Q: The target is a limonene-1,2-epoxide hydrolase domain-containing protein from unclassified Pseudofrankia: MVQELFAKMPLKGGFIDAIDELFADDAVFAPGPGFPNQSGKQAILALVRSHLDALKYTNEIEVVNVASNGTKVLTERIDWFLDEAGERIHKMELMGVFEVVDGKIRYWRDYFDPRQVEDFGADLSA

The starting minibinder is: SLTKEEELKIGLEELDQMKKVAMRREKRKIRKNNPDPEEAEKLIKKARKRLKKKFKKLRKAIEKVVLEQ

The predicted pose of the binder on its target:
């Protein structure tokens, strides 16, 4: 399930389709330190849709380690940001926690050094 | 279902946080490289103006995506 999300994220429309298919209606997404949490699948879709198209990037997920315990899935990842040409323009190294209940993602929180986000705005083409 | 105003708020709040974090980085780098506070302040003002222009463009891009759906 979580691996299916990651496999879809770099595909055109794939991140949106994966959220629509895999997330519970009341899912919570915590994007990381300092950024507002999004409560509900529709809020998560609004965030992703507004940013992917407007800022003209896609995500490519490199999974380093995965562990699971009951409903929890713990991931160590490198999240790459790709421009419209498919070139890697930014890198985030992070840990993420997912909760999967009744075949749906109910929770997704990422933990990372916030200094990595500081360069993202500079790395976007304007 | 969210209204367009609610969707816009979500996208713009995220963008505003990105701008704050980017400005924090700029200030830290400028102060590290420019120990004279008056010179650092001049460079910080220029960086703030540059970032404001960049994020104004990004804001307009988000508005276009949200309002045209």
């Amino acid at each position: 399930m979580v691996q299916e999300l990651f496999a879809k994220m770099p595909l055109k429309g794939g991140f949106i389709d994966a959220i629509d298919e895999l997330f519970a209606d009341d899912a919570v997404f915590a994007p990381g330190p300092g950024f507002p949490n999004q409560s509900g699948k529709q809020a998560i879709l609004a965030l992703v849709r507004s940013h992917l198209d407007a800022l003209k990037y896609t995500n490519e997920i490199e999974v380093v380690n995965v562990a699971s315990n009951g409903t929890k899935v713990l991931t160590e990842r490198i999240d790459w940001f790709l421009d419209e040409a498919g070139e890697r323009i930014h890198k985030m190294e992070l840990m993420g926690v997912f909760e999967v209940v009744d075949g749906k993602i109910r929770y997704w929180r990422d933990y990372f050094d916030p200094r990595q986000v500081e360069d993202f705005g500079a790395d976007l083409s304007a | 279902s969210l209204t367009k105003e609610e969707e816009l708020k979500i996208g713009l709040e995220e963008l505003d946080q990105m701008k704050k974090v980017a400005m924090r980085r700029e200030k830290r780098k400028i102060r590290k490289n420019n120990p004279d506070p008056e010179e650092a302040e001049k460079l910080i003002k220029k960086a703030r103006k540059r970032l404001k222009k960049k994020f104004k463009k990004l804001r307009k891009a988000i508005e276009k995506v949200v309002l045209e759906q």

A: Every structure and outcome here is predicted by computation, not measured in an assay.

Q: Would the binder's M18F mutant outcompete the starting design for the target?

A: Yes, it is predicted to, and it becomes the working design. In helix 1, methionine touches target F35, L55, F120 and L124. Phenylalanine gives up L55 but adds target H51, V117 and G121, probably filling this largely hydrophobic patch better.

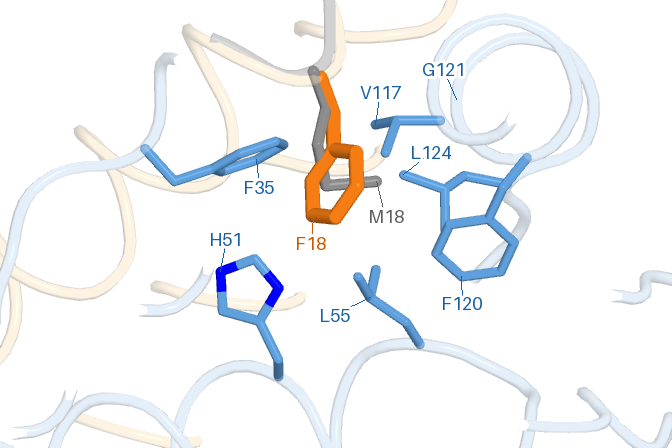
M18F, old side chain gray and new orange, with target residues including F35, H51 and F120 in blue. Dashes in these pictures mark polar contacts in a single prediction; a bond that most other predictions lack is treated as absent in the text.

Q: What does V21A do to the interaction?

A: It is predicted to loosen it, so valine stays. Either helix 1 residue touches target V117 and E118, but alanine offers less nonpolar surface. Binder K54 also loses its hydrogen bond to the backbone of target A122.

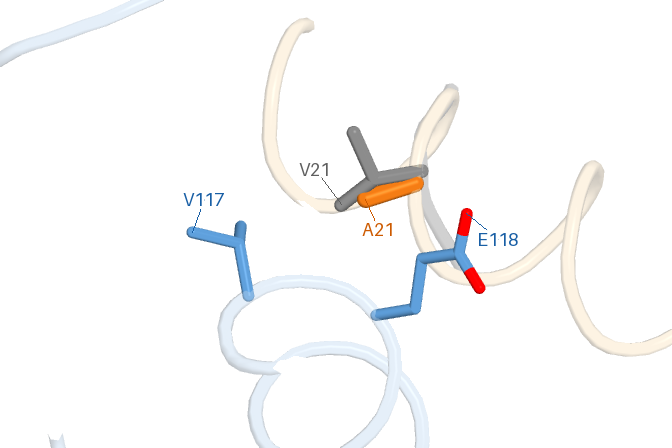
V21A beside target V117 and E118.

Q: Weaker or stronger: the binder with E14N, A22W and Q69R?

A: Weaker, by prediction, so none is kept. Binder N14 retains glutamate's partners, bulky W22 trades target A122 for S125, and terminal R69 puts a positive charge near target R49. Binder F18 loses target G121 and L124. Crowding or repulsion could be responsible.

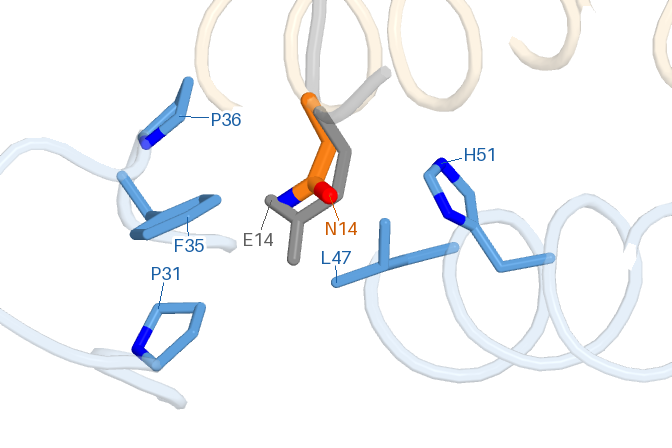
E14N beside target F35, L47 and H51.

Q: What is the expected affinity change with E14H, V21A and F55Y?

A: A predicted increase, making this the working design. In helix 1, H14 keeps target F35, L47 and H51 and adds P31. In helix 2, F55 only grazes the target, whereas Y55, with its added hydroxyl, hydrogen-bonds to the backbone of target G121. Since V21A alone hurts, the gain probably comes from one or both of its companions.

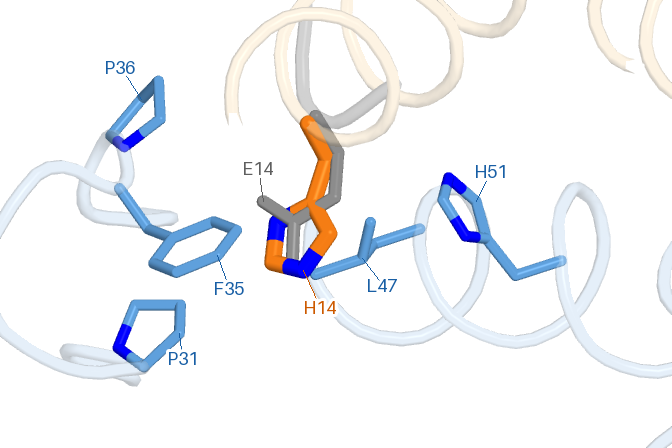
E14H beside target P31, F35, L47 and H51.

Q: Does the mutant with I10M, E13S and F18E gain or lose affinity?

A: It loses a great deal of predicted affinity and is dropped. Binder M10 keeps target A43 but loses Q38, A46 and L47, while position 13 still just brushes target P36. Binder E18 retains only target F35. A charge in that hydrophobic patch is probably costly, though its effect is not isolated.

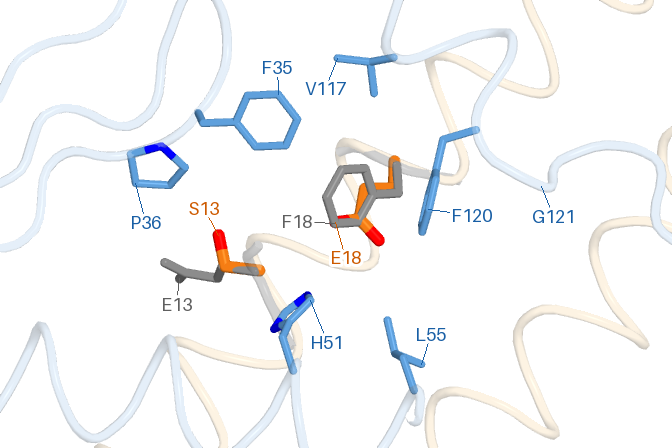
F18E and E13S with target F35, P36 and F120.

Q: Would Q17A outcompete the working design?

A: Plausibly not; they look evenly matched in the prediction, so glutamine stays. Alanine at this helix 1 position loses target G34 but keeps F35, suggesting that the amide contributes little.

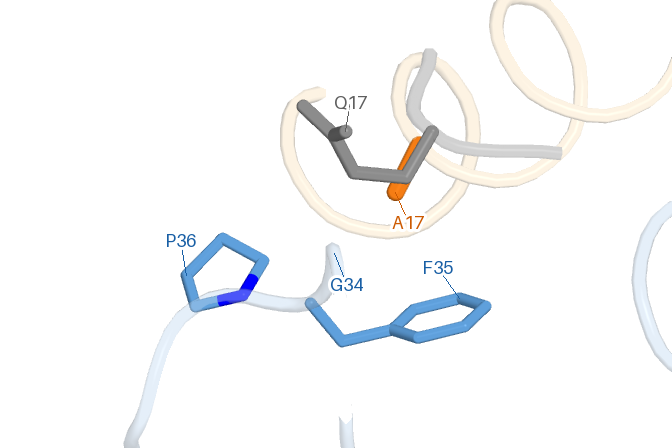
Q17A beside target G34, F35 and P36.

Q: What do Q17N, K54L and L58M do to the interaction?

A: They sharply loosen it in the prediction and are discarded. The mutant cannot be placed reliably, so its contacts are unknown. In the working design's helix 2, K54 hydrogen-bonds to the backbone of target G121, A122 and L124, which a leucine side chain cannot do. That may matter, as may disturbing binder L58, which rests on target L55 and L124 through A126.

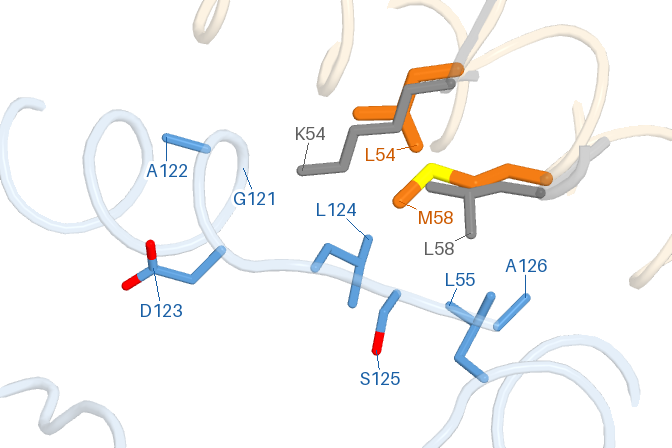
L58M and K54L overlaid on the earlier pose, with target L55, G121, A122 and L124.

Q: Weaker or stronger with G11S, Q17A and F18L?

A: Stronger, as modelled, and all these helix 1 swaps enter the working design. S11 keeps glycine's backbone hydrogen bond to target H51 and adds a bond to target S50. Binder A17 still touches target F35. Binder L18 holds target F35 and F120, exchanging H51, V117 and L124 for G121. The new hydrogen bond may help, but no single swap can take the credit.

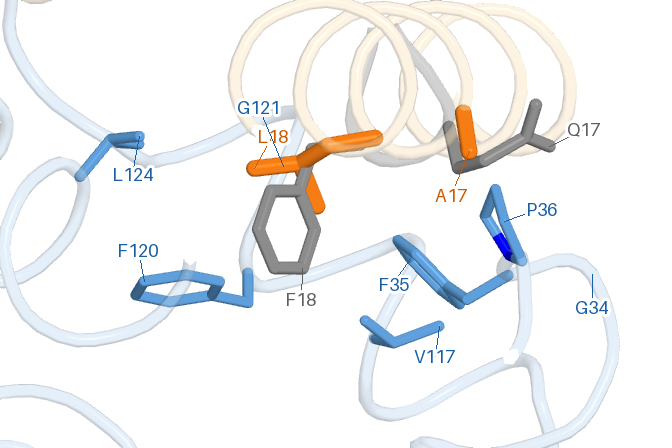
F18L and Q17A with target G34, F35, F120 and G121.

Q: What affinity change is expected from L18S, K54A and Q69W?

A: A large predicted decrease, so the working design stands. No dependable bound structure emerges. Serine presumably sacrifices leucine's packing against target F35 and F120, and alanine lacks lysine's hydrogen-bonding amine. The binder's original Q69 hardly reaches target R49.

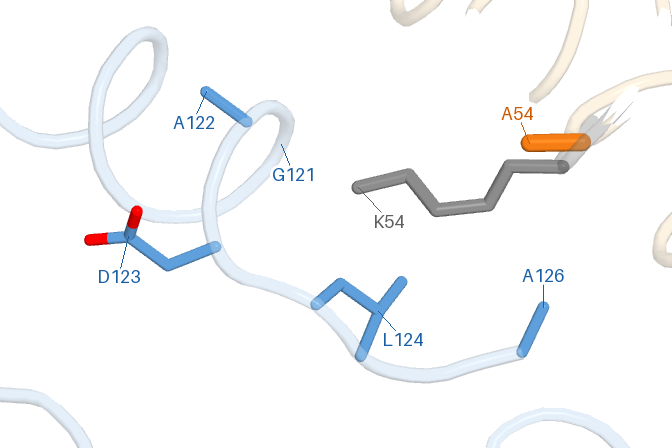
K54A overlaid on the earlier pose, with target G121, A122 and L124.

Q: Does the binder gain or lose affinity with R25H, R28L and I62V?

A: It is predicted to lose heavily, so these are rejected. In helix 1, R25 forms salt bridges with target D119 and D123, and binder R28 with target E118. Histidine manages a hydrogen bond to D119, and leucine only skims E118. In helix 2, the shorter V62 keeps target A54 but loses H51 and L55. Lost charge pairing and thinner packing may both contribute.

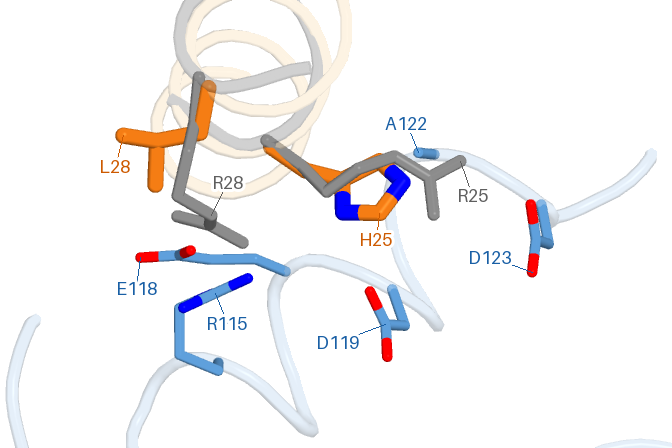
R25H and R28L with target E118, D119 and D123.

Q: Would a mutant with S11L, R25K and K57W outcompete the working design?

A: No, it is expected to lose badly, and it is set aside. Its placement is too uncertain to read contacts. Leucine removes the hydroxyl that bonds to target S50, lysine keeps the charge but perhaps not arginine's reach across target D119 and D123, and tryptophan adds bulk where binder K57 meets target A126.

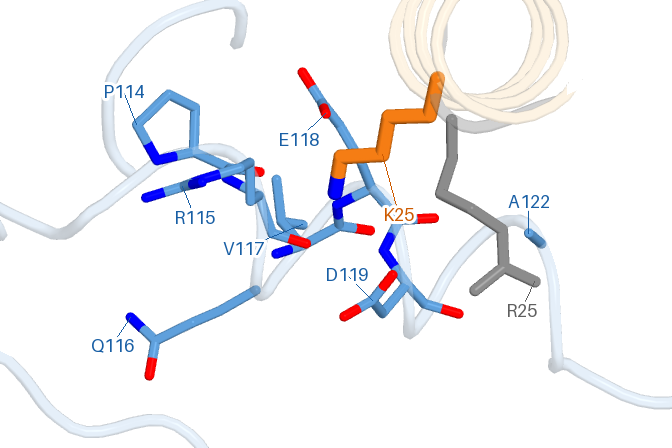
R25K overlaid on the earlier pose, with target E118, D119 and A122.

Q: How do H14F, L18W and M23Q affect the interaction?

A: They loosen the modelled interaction and are not kept. Binder F14 adds target P36, and binder W18 adds target F81, V117 and L124; position 23 has no lasting contact either way. However, binder L15 loses target H51, and binder R25 its bridge to target D123. The larger rings may displace their neighbors.

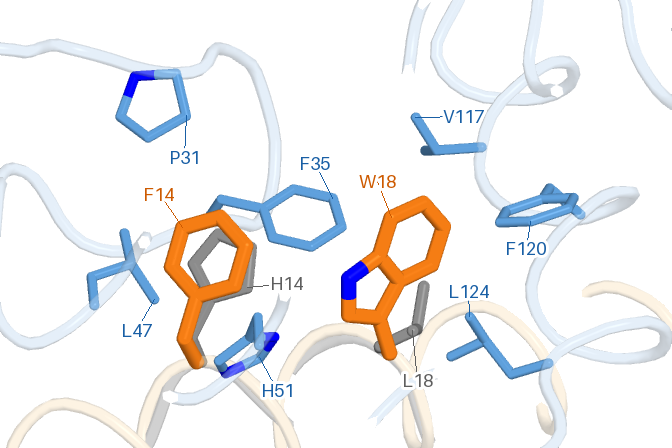
L18W and H14F with target P31, F35, H51 and F120.

Q: Weaker or stronger with L2N, L15E and A22P?

A: Much weaker, by prediction, so the working design is unchanged. The mutant has no trustworthy position on the target. Before the swaps, binder L2 in the opening loop touches target Q42, binder L15 lies against target H51, and binder A22 meets target G121 and A122. Proline may distort helix 1, and glutamate puts a charge in place of a nonpolar contact, but neither cause is established.

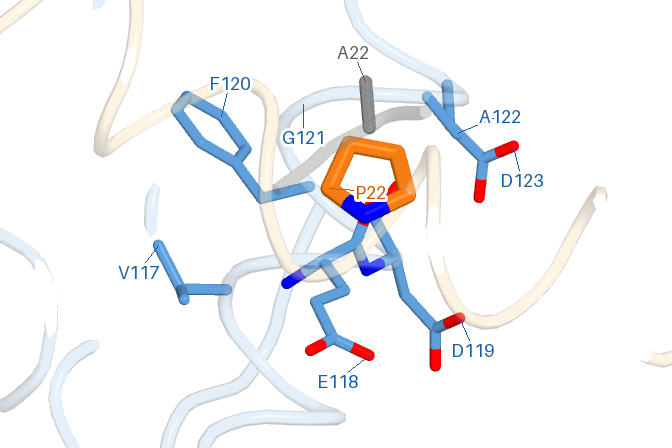
A22P overlaid on the earlier pose, with target F120, G121 and A122.

Q: What is the expected affinity change for L18Y alone?

A: A predicted decrease, so leucine stays. Tyrosine adds target H51, V117 and L124, but binder L15 loses H51 and binder K54 loses its hydrogen bond to target G121. Since phenylalanine is accommodated in an earlier design, the trouble may be tyrosine's hydroxyl or the changed surroundings.

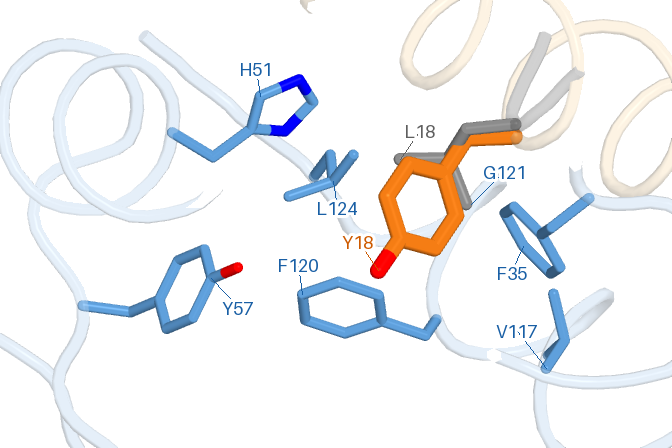
L18Y with target F35, H51, V117, F120 and L124.

Q: Does the mutant with H14D, L15Q and Y55N gain or lose affinity?

A: Its computed affinity falls steeply, and it is dropped. The bound arrangement is too doubtful to give new contacts. Aspartate would bring a negative charge where histidine's ring lies against target P31, F35, L47 and H51. Glutamine makes binder position 15 polar, and asparagine is probably too short to reproduce tyrosine's bond to target G121. Any of these could contribute.

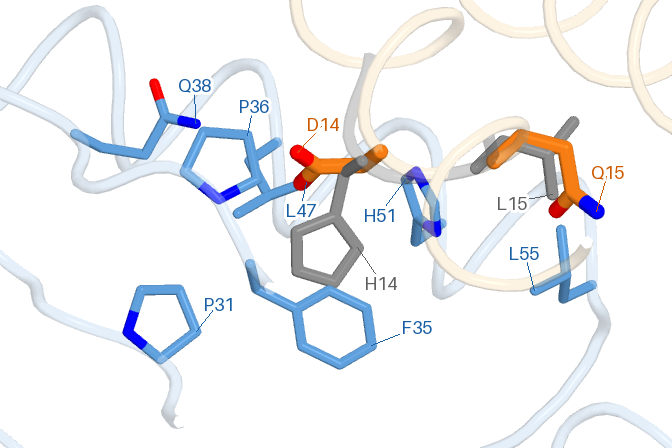
H14D and L15Q overlaid on the earlier pose, with target P31, F35, L47 and H51.

Q: Would the mutant with E13S, L18M and A22V outcompete the working design?

A: No, it is predicted to lose, and is not kept. Each swapped residue retains its target partners, so direct contacts do not explain the result. Elsewhere, binder L15 loses target H51, binder R25 its bridge to target D123, and binder K54 its bond to target G121, perhaps because the helices sit a little differently.

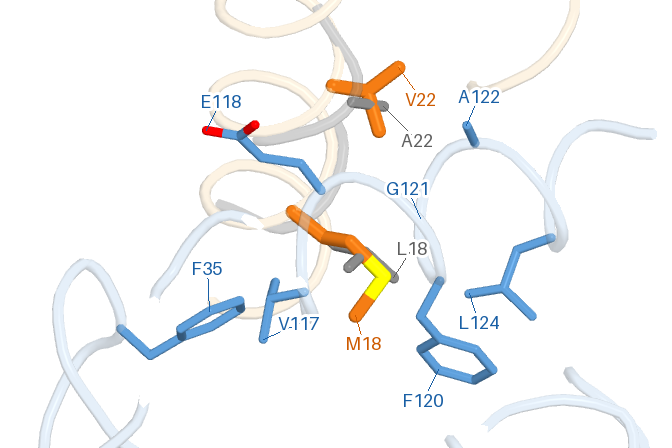
L18M and A22V with target F35, F120, G121 and A122.

Q: Which design is best overall?

A: The working design, which differs from the start by G11S, E14H, Q17A, M18L, V21A and F55Y. It is predicted to bind far better than the start, with a confidently modelled interface. Its sequence is: SLTKEEELKISLEHLDALKKAAMRREKRKIRKNNPDPEEAEKLIKKARKRLKKKYKKLRKAIEKVVLEQ

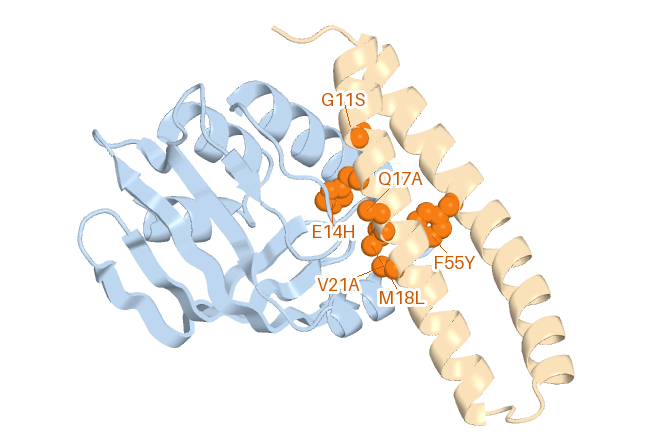
The final complex, with the target pale blue, the binder pale orange and side chains that differ from the start as orange spheres.

Q: What does this target want from a binder?

A: The predictions favor a hydrophobic side chain at binder position 18, against target F35 and F120. Leucine suits the final design, while tyrosine touches more yet fares worse. Along the same helix, they favor I10 and H14 against target L47, L15 against target H51, serine at 11 for target S50, and a small alanine at 22. Binder R25 and R28 pair with the target's acidic E118, D119 and D123. In helix 2, binder K54 and Y55 hydrogen-bond to the target backbone around G121, while binder L58 and I62 cover target L55.

The predictions discourage polar or charged residues at binder positions 15 and 18, aspartate at 14, bulk or proline at 22, and replacing R25, R28 or K54. Most of these preferences come from combined swaps, so the share of any one position remains uncertain.